# Designing a nanobody against a Parcubacteria protein

The target is a glycosyl transferase family 3 N-terminal domain-containing protein from the Parcubacteria group.

Target sequence: MGHPFAKMFETALSKSTPTDNAVLTEAMRLLGKGYSPEEIFSVLERMSHGRLDDDETEILVEAVEEFETYRP

Starting nanobody, numbered sequentially along the chain: QVQLQESGGGLVQAGGSLRLSCVASGRTLDLDNVVWFRQAPGKERKFVAAIIGDGIIYAESVKGRFTISRDNAKNTVHLQMNSLKPEDTAVYYCHSRQPETGKHYWGKGTQVTVSS

Predicted complex (target, then binder):
């Protein structure tokens, strides 16, 4: 069983489009609930590796790059 | 050159209101994604509110008291802060990521001080 955030992000990824990054939106919601930017970043970053689908990779990398700046 | 500038901070009594602005200057910067953070002395920077495209997210500690909005005509994002508490005292920063280059831009911050 993967990290609970990973399951949430996989679901969001399936709904994402080039103009509507649902992964980023979900990650920001977790941030708003008070979860650690480090924990969110690490899950997103891990998910972005080794994927065969270029569109999925691009969506995840966008979220990773956004959260990289939020880390302390 | 693209720069972000915060304004609207100041000293206010508890229960009062302030309206912060985040303005992109220089070349056109798309303020589609703007995030406000705050940092109190000796503490880590904390998330406050975000506007991401059409989506708006608030930290639980400010929900119902703060409102974020975008004014595209002025290329400005506002943070309306009502019912201010001493705990809201901090330097407030806005942040935006330029989509085409992936570069991150931060303002210099604006001080908000809430006295009891």
């Amino acid at each position: 069983m993967g990290h609970p955030f990973a399951k949430m992000f996989e679901t969001a990824l399936s709904k994402s489009t080039p103009t509507d990054n649902a992964v980023l939106t979900e990650a920001m919601r977790l941030l708003g609930k008070g979860y650690s930017p480090e924990e969110i970043f690490s899950v997103l970053e891990r998910m972005s590796h080794g994927r065969l689908d270029d569109d999925e990779t691009e969506i995840l990398v966008e979220a990773v790059e956004e959260f990289e700046t939020y880390r302390p | 050159q693209v720069q972000l500038q915060e304004s609207g901070g100041g000293l206010v009594q508890a229960g009062g209101s302030l309206r912060l602005s985040c303005v992109a200057s220089g070349r056109t910067l798309d303020l589609d994604n703007v995030v406000w953070f705050r940092q109190a002395p000796g503490k880590e920077r904390k998330f406050v509110a975000a506007i991401i495209g059409d989506g708006i997210i608030y930290a639980e500690s400010v929900k119902g008291r703060f409102t974020i909005s975008r004014d595209n005509a002025k290329n400005t994002v506002h943070l309306q802060m009502n019912s201010l508490k001493p705990e809201d005292t901090a330097v407030y920063y806005c942040h935006s990521r330029q989509p085409e280059t992936g570069k991150h831009y931060w303002g210099k911050g604006t001080q908000v001080t809430v006295s009891s």

All structures and binding effects described here come from a prediction model, and none from laboratory measurement.

## The CDRs and the target's helices

Round 1 introduces N33H, Y58V, A59N and R97V, written hereafter in the style N33->H, and together they are predicted to impair binding. The parent, meaning the best design so far, is here the starting nanobody. Its R97 in CDR3 forms a salt bridge with target E65, while its N33 only grazes target L24, and its Y58 and A59 brush target G32. The variant cannot be placed reliably. Losing the charge pair is a plausible cause, but the mutations cannot be separated.

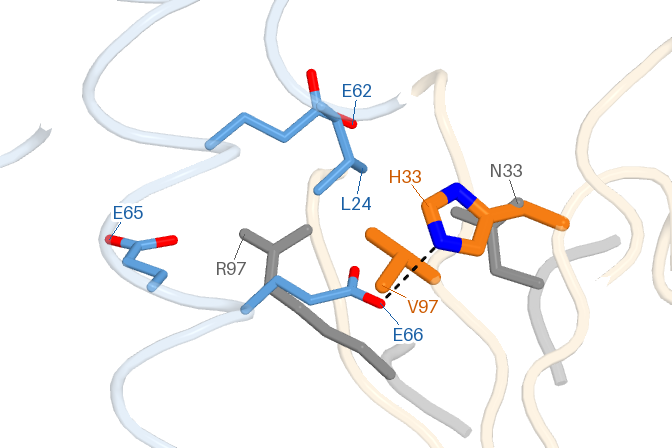
R97->V and N33->H near target L24, E62, E65 and E66, with old side chains in gray, new ones in orange and target residues in blue. The close-ups each come from a single predicted structure, whose polar contacts are dashed; only those that persist from model to model count as bonds in the text.

In round 2, predicted affinity following N33->Y, V35->R, I57->M and A59->R is far lower. In the parent, V35 of CDR1 rests against target M28, and I57 of CDR2 lies across target M28 and R29. No trustworthy complex emerges. A long, charged arginine seems ill suited to the nonpolar spot that valine occupies, though any of the four could contribute.

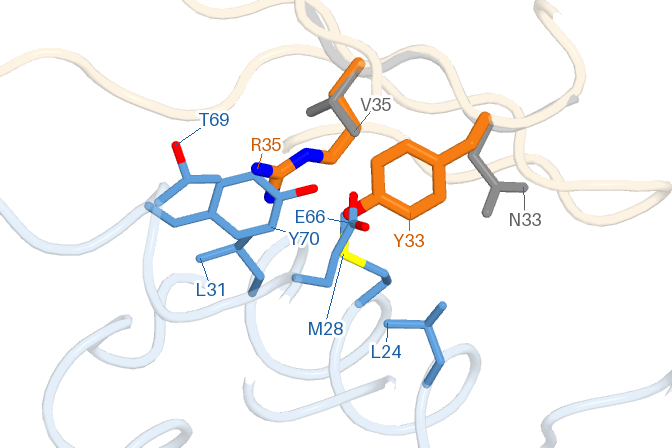
V35->R and N33->Y laid onto the parent's pose, near target L24, M28, E66 and Y70.

The H104->R variant of round 3 is expected to bind much more weakly than the parent. This CDR3 histidine hydrogen-bonds to the backbone of target E65 and leans on target T69. Arginine might seem a natural partner for the nearby glutamates, yet the model finds no convincing pose. In this background, the longer, more flexible side chain apparently cannot stand in for the compact ring.

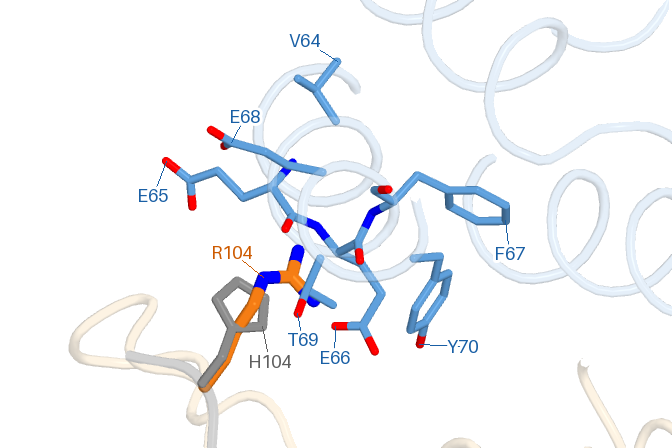
H104->R laid onto the parent's pose, beside target residues V64 to Y70.

Round 4 combines I52->L, I57->H, Y58->L and H104->N, which makes for a worse predicted binder. The parent's I52, in CDR2, covers target L24 and M28, so this set alters the hydrophobic contacts around M28 and the CDR3 hydrogen bond to target E65 at once. The pose becomes uncertain, and no single mutation can be blamed.

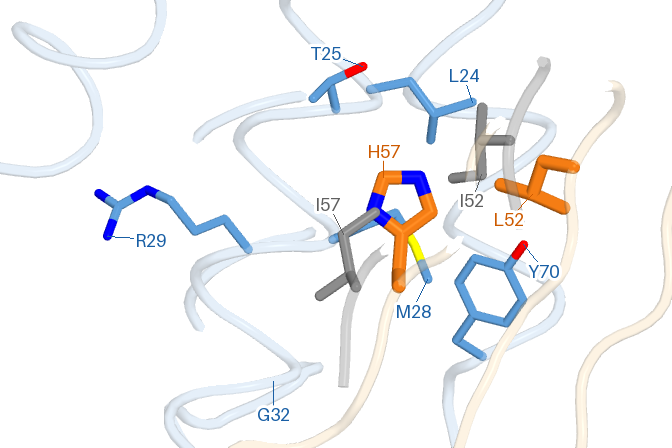
I52->L and I57->H near target L24, T25, M28 and R29.

## The acidic patch and the hydrophobic patch

When introduced alone in round 5, R97->F is predicted to impair binding severely. Phenylalanine keeps some of arginine's bulk but cannot form the salt bridge with target E65, and the binder no longer docks convincingly. With target E62 and E66 also nearby, this is probably poor ground for a nonpolar ring.

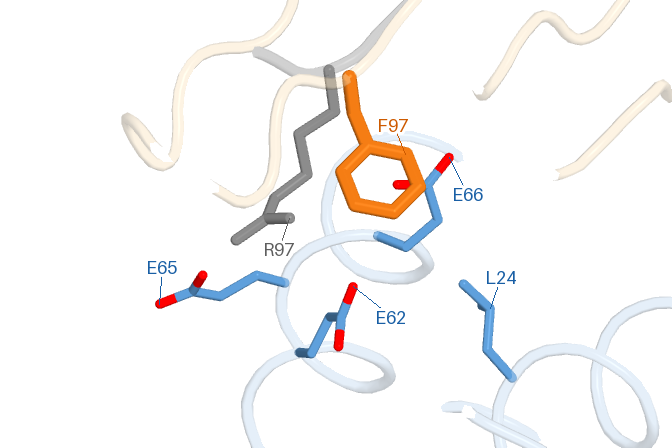
R97->F laid onto the parent's pose, near target E62, E65 and E66.

Computed affinity following R97->Y, in round 6, also turns out far lower. Tyrosine has a hydroxyl that could in principle donate a hydrogen bond to target E65, but again there is no dependable pose. A neutral donor on a rigid ring seems no substitute for the charge pair.

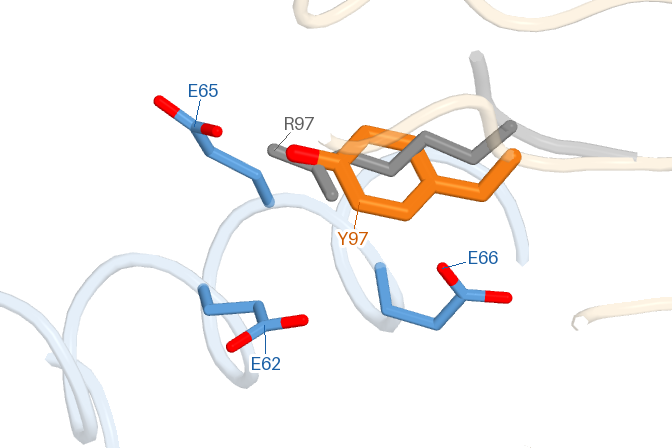
R97->Y laid onto the parent's pose, near target E62, E65 and E66.

Round 7's I52->T variant is expected to show much weaker binding than the parent. Threonine keeps isoleucine's beta branch but is shorter and polar. The model cannot settle on a complex, which suggests that target L24 and M28 need a fuller hydrocarbon side chain against them.

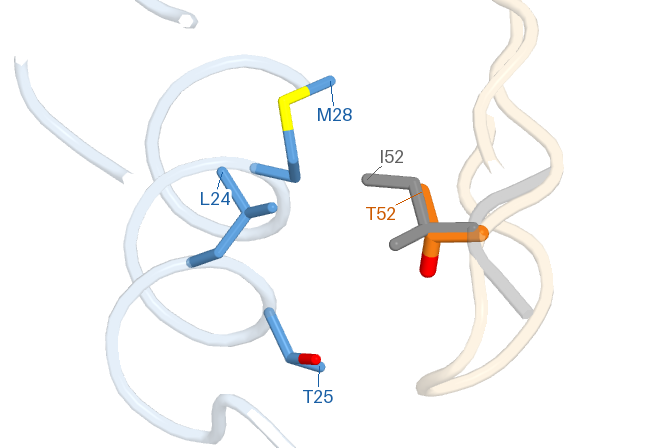
I52->T laid onto the parent's pose, near target L24, T25 and M28.

Against the target, H104->T in round 8 makes for a far worse predicted binder. Threonine can hydrogen-bond, but it may be too short to reach the backbone of target E65 or to cover target T69 as histidine does. Without a reliable pose, that remains an inference.

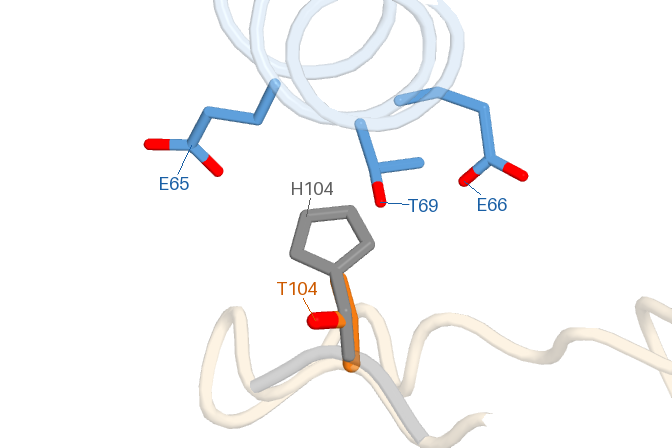
H104->T laid onto the parent's pose, near target E65, E66 and T69.

Round 9 introduces R97->M, which sharply impairs modelled binding. Methionine is long and flexible like arginine, but it is uncharged and cannot pair with target E65, and the placement is again doubtful. Together with the aromatic substitutions, this points to the charged guanidinium group as what matters at binder position 97.

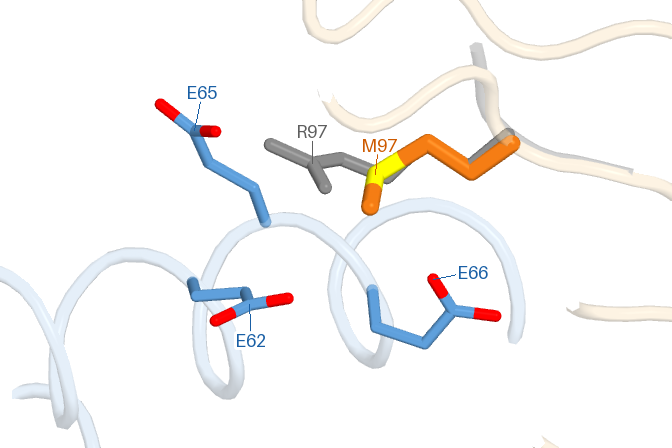
R97->M laid onto the parent's pose, near target E62, E65 and E66.

In round 10, predicted affinity following I56->L, I57->V, Q98->D and H104->R is about unchanged, and the parent is retained. In CDR2, the new L56 just reaches target R29, and V57 keeps the isoleucine's contacts with target M28 and R29. Binder position 98 has no steady partner before or after. Binder R104 gives up the hydrogen bond to the backbone of target E65, forms a salt bridge with target E66 and still lies against T69. The arginine that fared so badly alone is thus tolerated in this company, though the contacts do not show why.

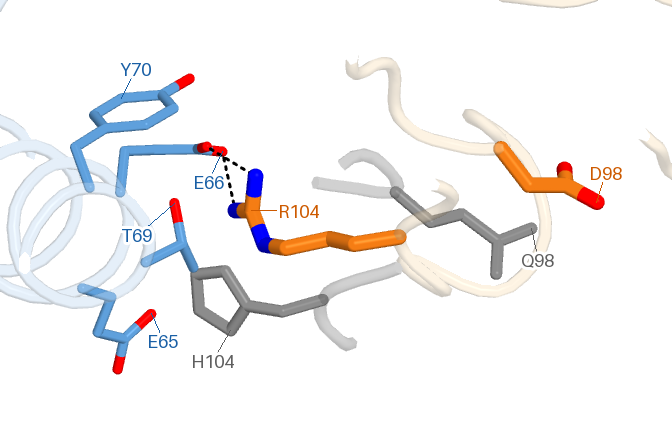
H104->R and Q98->D near target E65, E66, T69 and Y70.

## CDR2 and the surface around target M28

The G55->N variant of round 11 is expected to bind more strongly than the parent, and it becomes the new parent. Glycine at this CDR2 position has no side chain and no steady contact. Asparagine lies against target T25 and hydrogen-bonds to it, while binder R97 settles more closely against target E65. A small amide suits a threonine neighbour, and it probably helps by extending the interface without displacing an existing contact.

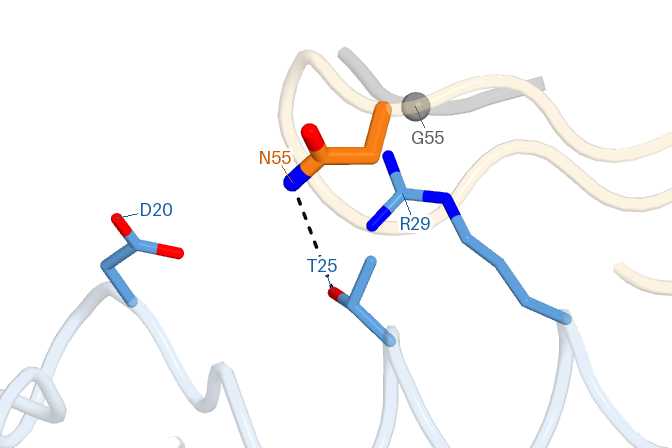
G55->N near target D20, T25 and R29.

Round 12 brings N33->G, I52->V, I57->T and H95->F, which together make for a far worse predicted binder. The parent's N33 lightly touches target L24 and E62, and its H95, in CDR3, skims target E66, T69 and Y70. Its I52 and I57 both cover target M28, and both shrink here. Thinning that hydrophobic cover could explain why no credible pose is found, but the other two mutations may also matter.

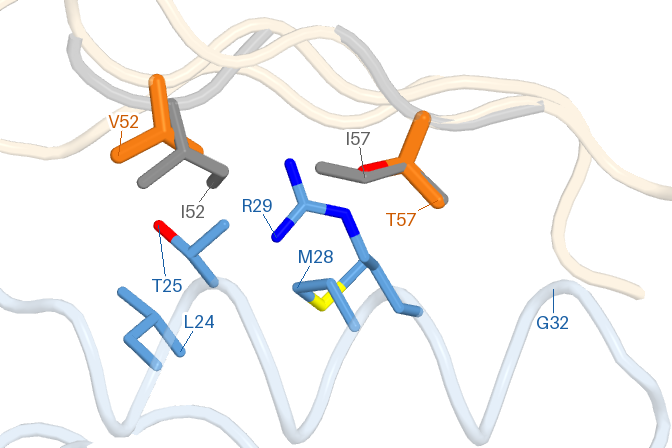
I57->T and I52->V laid onto the parent's pose, near target L24, M28 and R29.

When introduced into the parent in round 13, I52->L improves predicted binding and is carried forward. Leucine meets the same target residues as isoleucine, L24 and M28. Around it, binder A50 comes against target M28 as binder V35 leaves it, and binder W106 meets target T69. Leucine has the same volume but branches one carbon farther out, so the gain presumably reflects a better fit of shape. This mutation was also in the poorer variant of round 4, a reminder that a combination says little about each member.

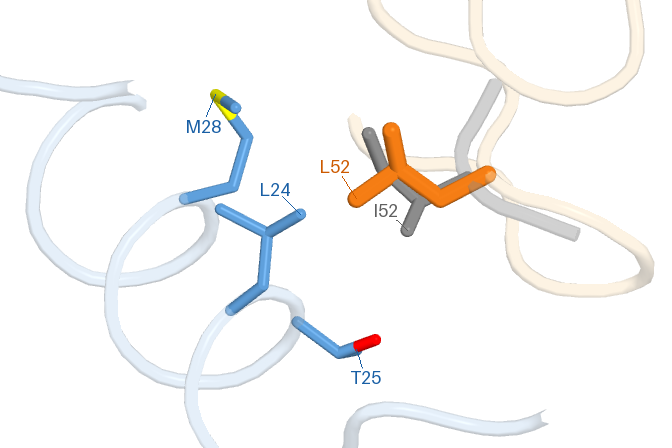
I52->L near target L24, T25 and M28.

Computed affinity following T28->S, I57->V, P99->L and H104->R, in round 14, turns out higher, and all four pass into the new parent. Binder position 28, in CDR1, has no steady contact either way. Binder V57 still covers target M28 and R29, and L99 in CDR3 brushes target T19, where proline had no regular partner. Binder R104 keeps the histidine's hydrogen bond and close contact with target T69, but drops its contacts with E65 and E66.

The surroundings shift too. Binder N33 gains a hydrogen bond to target E66, binder R97 lies along that same glutamate, and framework E44 meets target P72, while the binder's A50 and W106 lose the contacts gained in round 13. This reorganization may underlie the improvement, but no one mutation can take the credit.

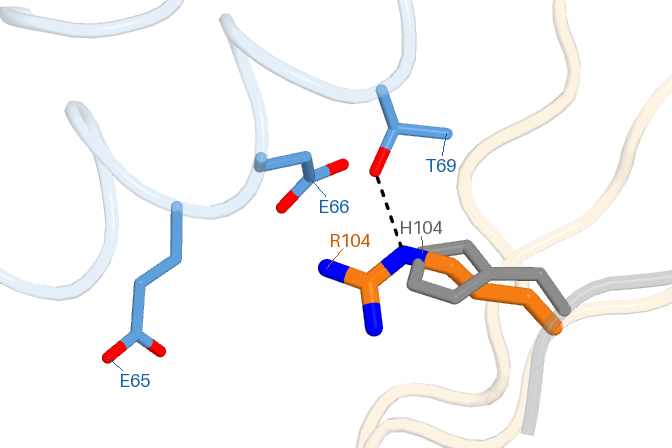
H104->R near target E65, E66 and T69, with the old binder laid onto the new pose.

## Between target M28 and Y70

Round 15's L52->V variant is expected to show far weaker binding than the parent. Valine still touches target L24 but no longer reaches M28. Binder V35 and H95 come away from target Y70, and binder N33 loses its hydrogen bond to target E66. New contacts at the edges, including hydrogen bonds from binder N55 to target T25 and from binder R104 to the target E65 backbone, do not compensate. As with threonine, a short side chain seems to leave the centre underfilled.

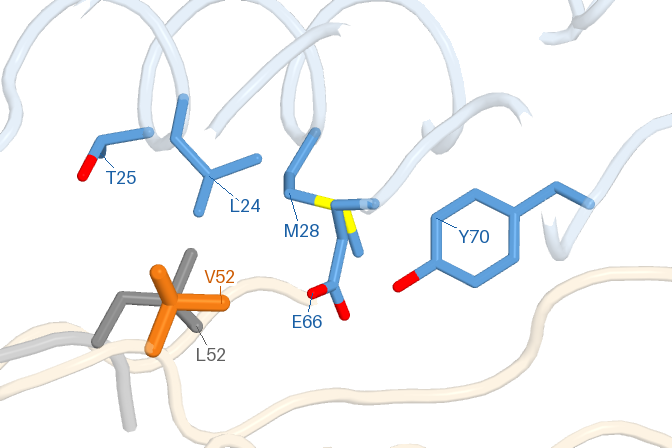
L52->V near target L24, M28, E66 and Y70.

Against the target, L52->F in round 16 makes for a worse predicted binder. The ring keeps target L24 and M28 and extends to Y70. Binder N33 also presses against target E66, and framework R45 hydrogen-bonds to the backbone of target R71. These added contacts do not explain the decline, although a rigid ring may simply fit less comfortably than leucine.

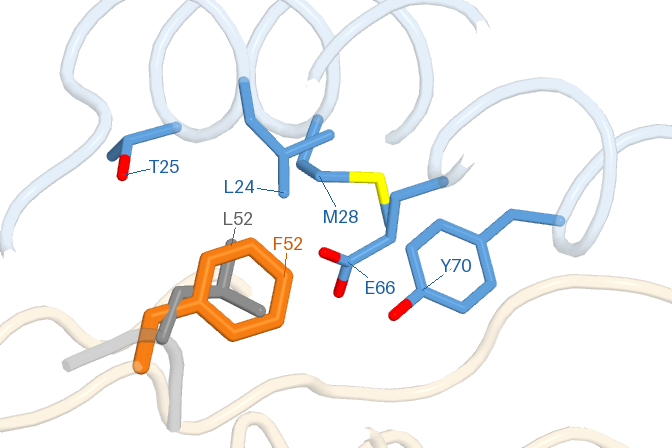
L52->F near target L24, M28, E66 and Y70.

Round 17 introduces L52->I, Y58->L, H95->R and L99->G, which together impair modelled binding. The nanobody adopts a different pose. Its residue 52 leaves target L24 and M28 for V64, E65 and E68. Its residue 95, which as histidine rests on target T69 and Y70, now forms salt bridges with target E62 and E65. The light touches of binder positions 58 and 99, on target G32 and T19 respectively, vanish. The new charge pairs apparently do not repay the lost hydrophobic contacts, though which mutation drives the move is unresolved.

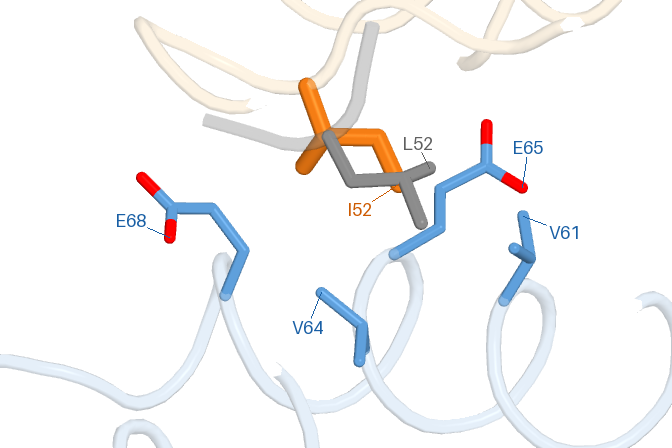
L52->I near target V61, V64, E65 and E68, with the old binder laid onto the new pose.

In round 18, predicted affinity following V35->N, L52->Y, A59->T and R97->Y is far lower. In this parent, V35 rests on target Y70, L52 covers target L24 and M28, A59 grazes target G32, and R97 forms its salt bridge with target E66. The variant puts polar groups into hydrophobic positions and removes the charge pair, and it yields no believable complex. The result agrees with R97->Y alone in round 6, but the other mutations may share the blame.

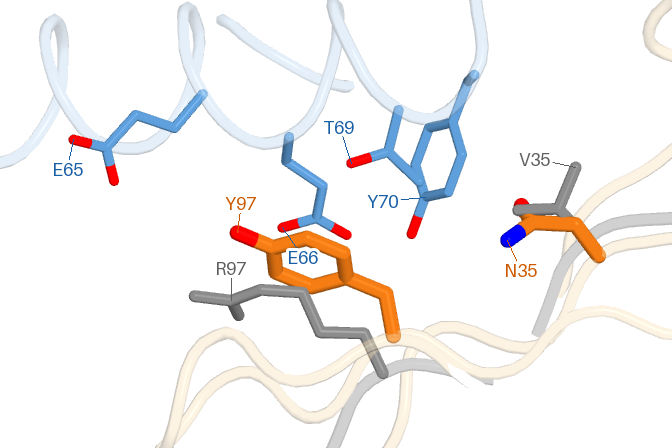
R97->Y and V35->N laid onto the parent's pose, near target E65, E66, T69 and Y70.

The V35->I variant of round 19 is expected to bind far more weakly than the parent. With just one extra carbon, the side chain trades target Y70 for M28 and E66. Binder H95 also leaves target Y70 and hydrogen-bonds to E66, while binder N33 loses its own bond to that glutamate. Binder R97 no longer lies along target E66 and gains a salt bridge with E62. There seems to be little spare room at position 35, so a small addition may unseat its neighbours.

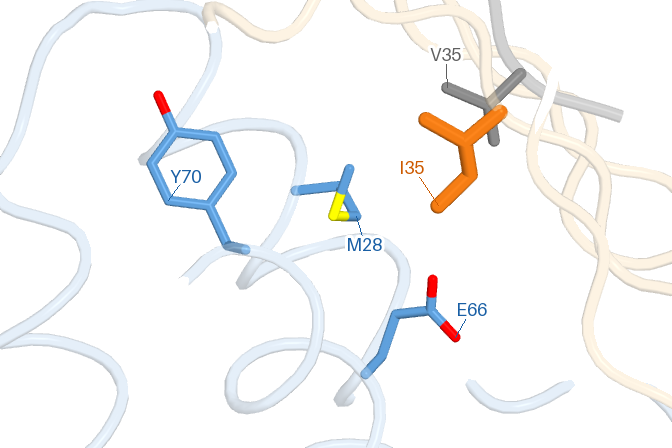
V35->I near target M28, E66 and Y70.

## The whole interface

The best design is the one from round 14, carrying T28->S, I52->L, G55->N, I57->V, P99->L and H104->R. It is predicted to bind far better than the starting nanobody, with moderate confidence in the modelled interface.

Final sequence: QVQLQESGGGLVQAGGSLRLSCVASGRSLDLDNVVWFRQAPGKERKFVAAILGDNIVYAESVKGRFTISRDNAKNTVHLQMNSLKPEDTAVYYCHSRQLETGKRYWGKGTQVTVSS

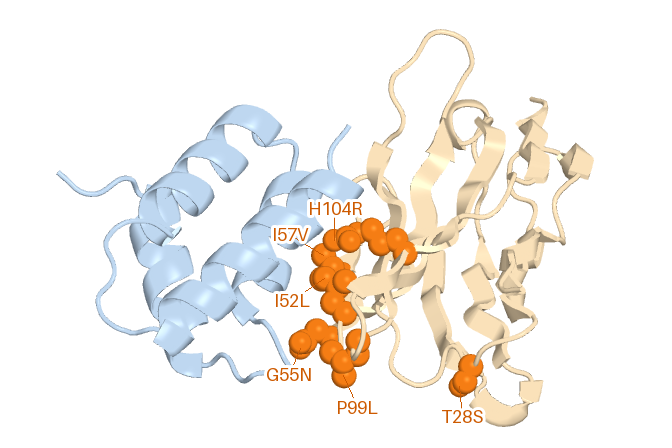
The whole final complex, with the target in pale blue, the binder in pale orange and the side chains that differ from the start as orange spheres.

## What the target wants from a binder

The predictions favor closely fitted hydrophobic cover over target L24, M28 and Y70. Leucine is the best side chain tried at binder position 52, with isoleucine workable and phenylalanine poorer than leucine. Binder position 57 accepts isoleucine or valine against target M28 and R29. Binder V35, F37 and H95 gather around target Y70. Framework F47 covers target M28 and G32, and framework E60 makes a backbone hydrogen bond with G32, although F37, F47 and E60 were never varied.

Around that core, the predictions favor polar partners. Arginine at binder position 97 pairs with the acidic patch, at target E66 in the final design, where binder N33 also hydrogen-bonds. Asparagine at binder position 55 rests on target T25, and in the final complex its hydrogen bond goes to the loop residue D20. Binder position 104 appears to need a hydrogen-bonding side chain that reaches target T69, either histidine or, only alongside other mutations, arginine.

The models argue against an uncharged residue at binder position 97, a short one at 52 or 104, and extra bulk at 35. They also give no reason to chase new hydrogen bonds or salt bridges at the expense of the fit against target M28 and Y70.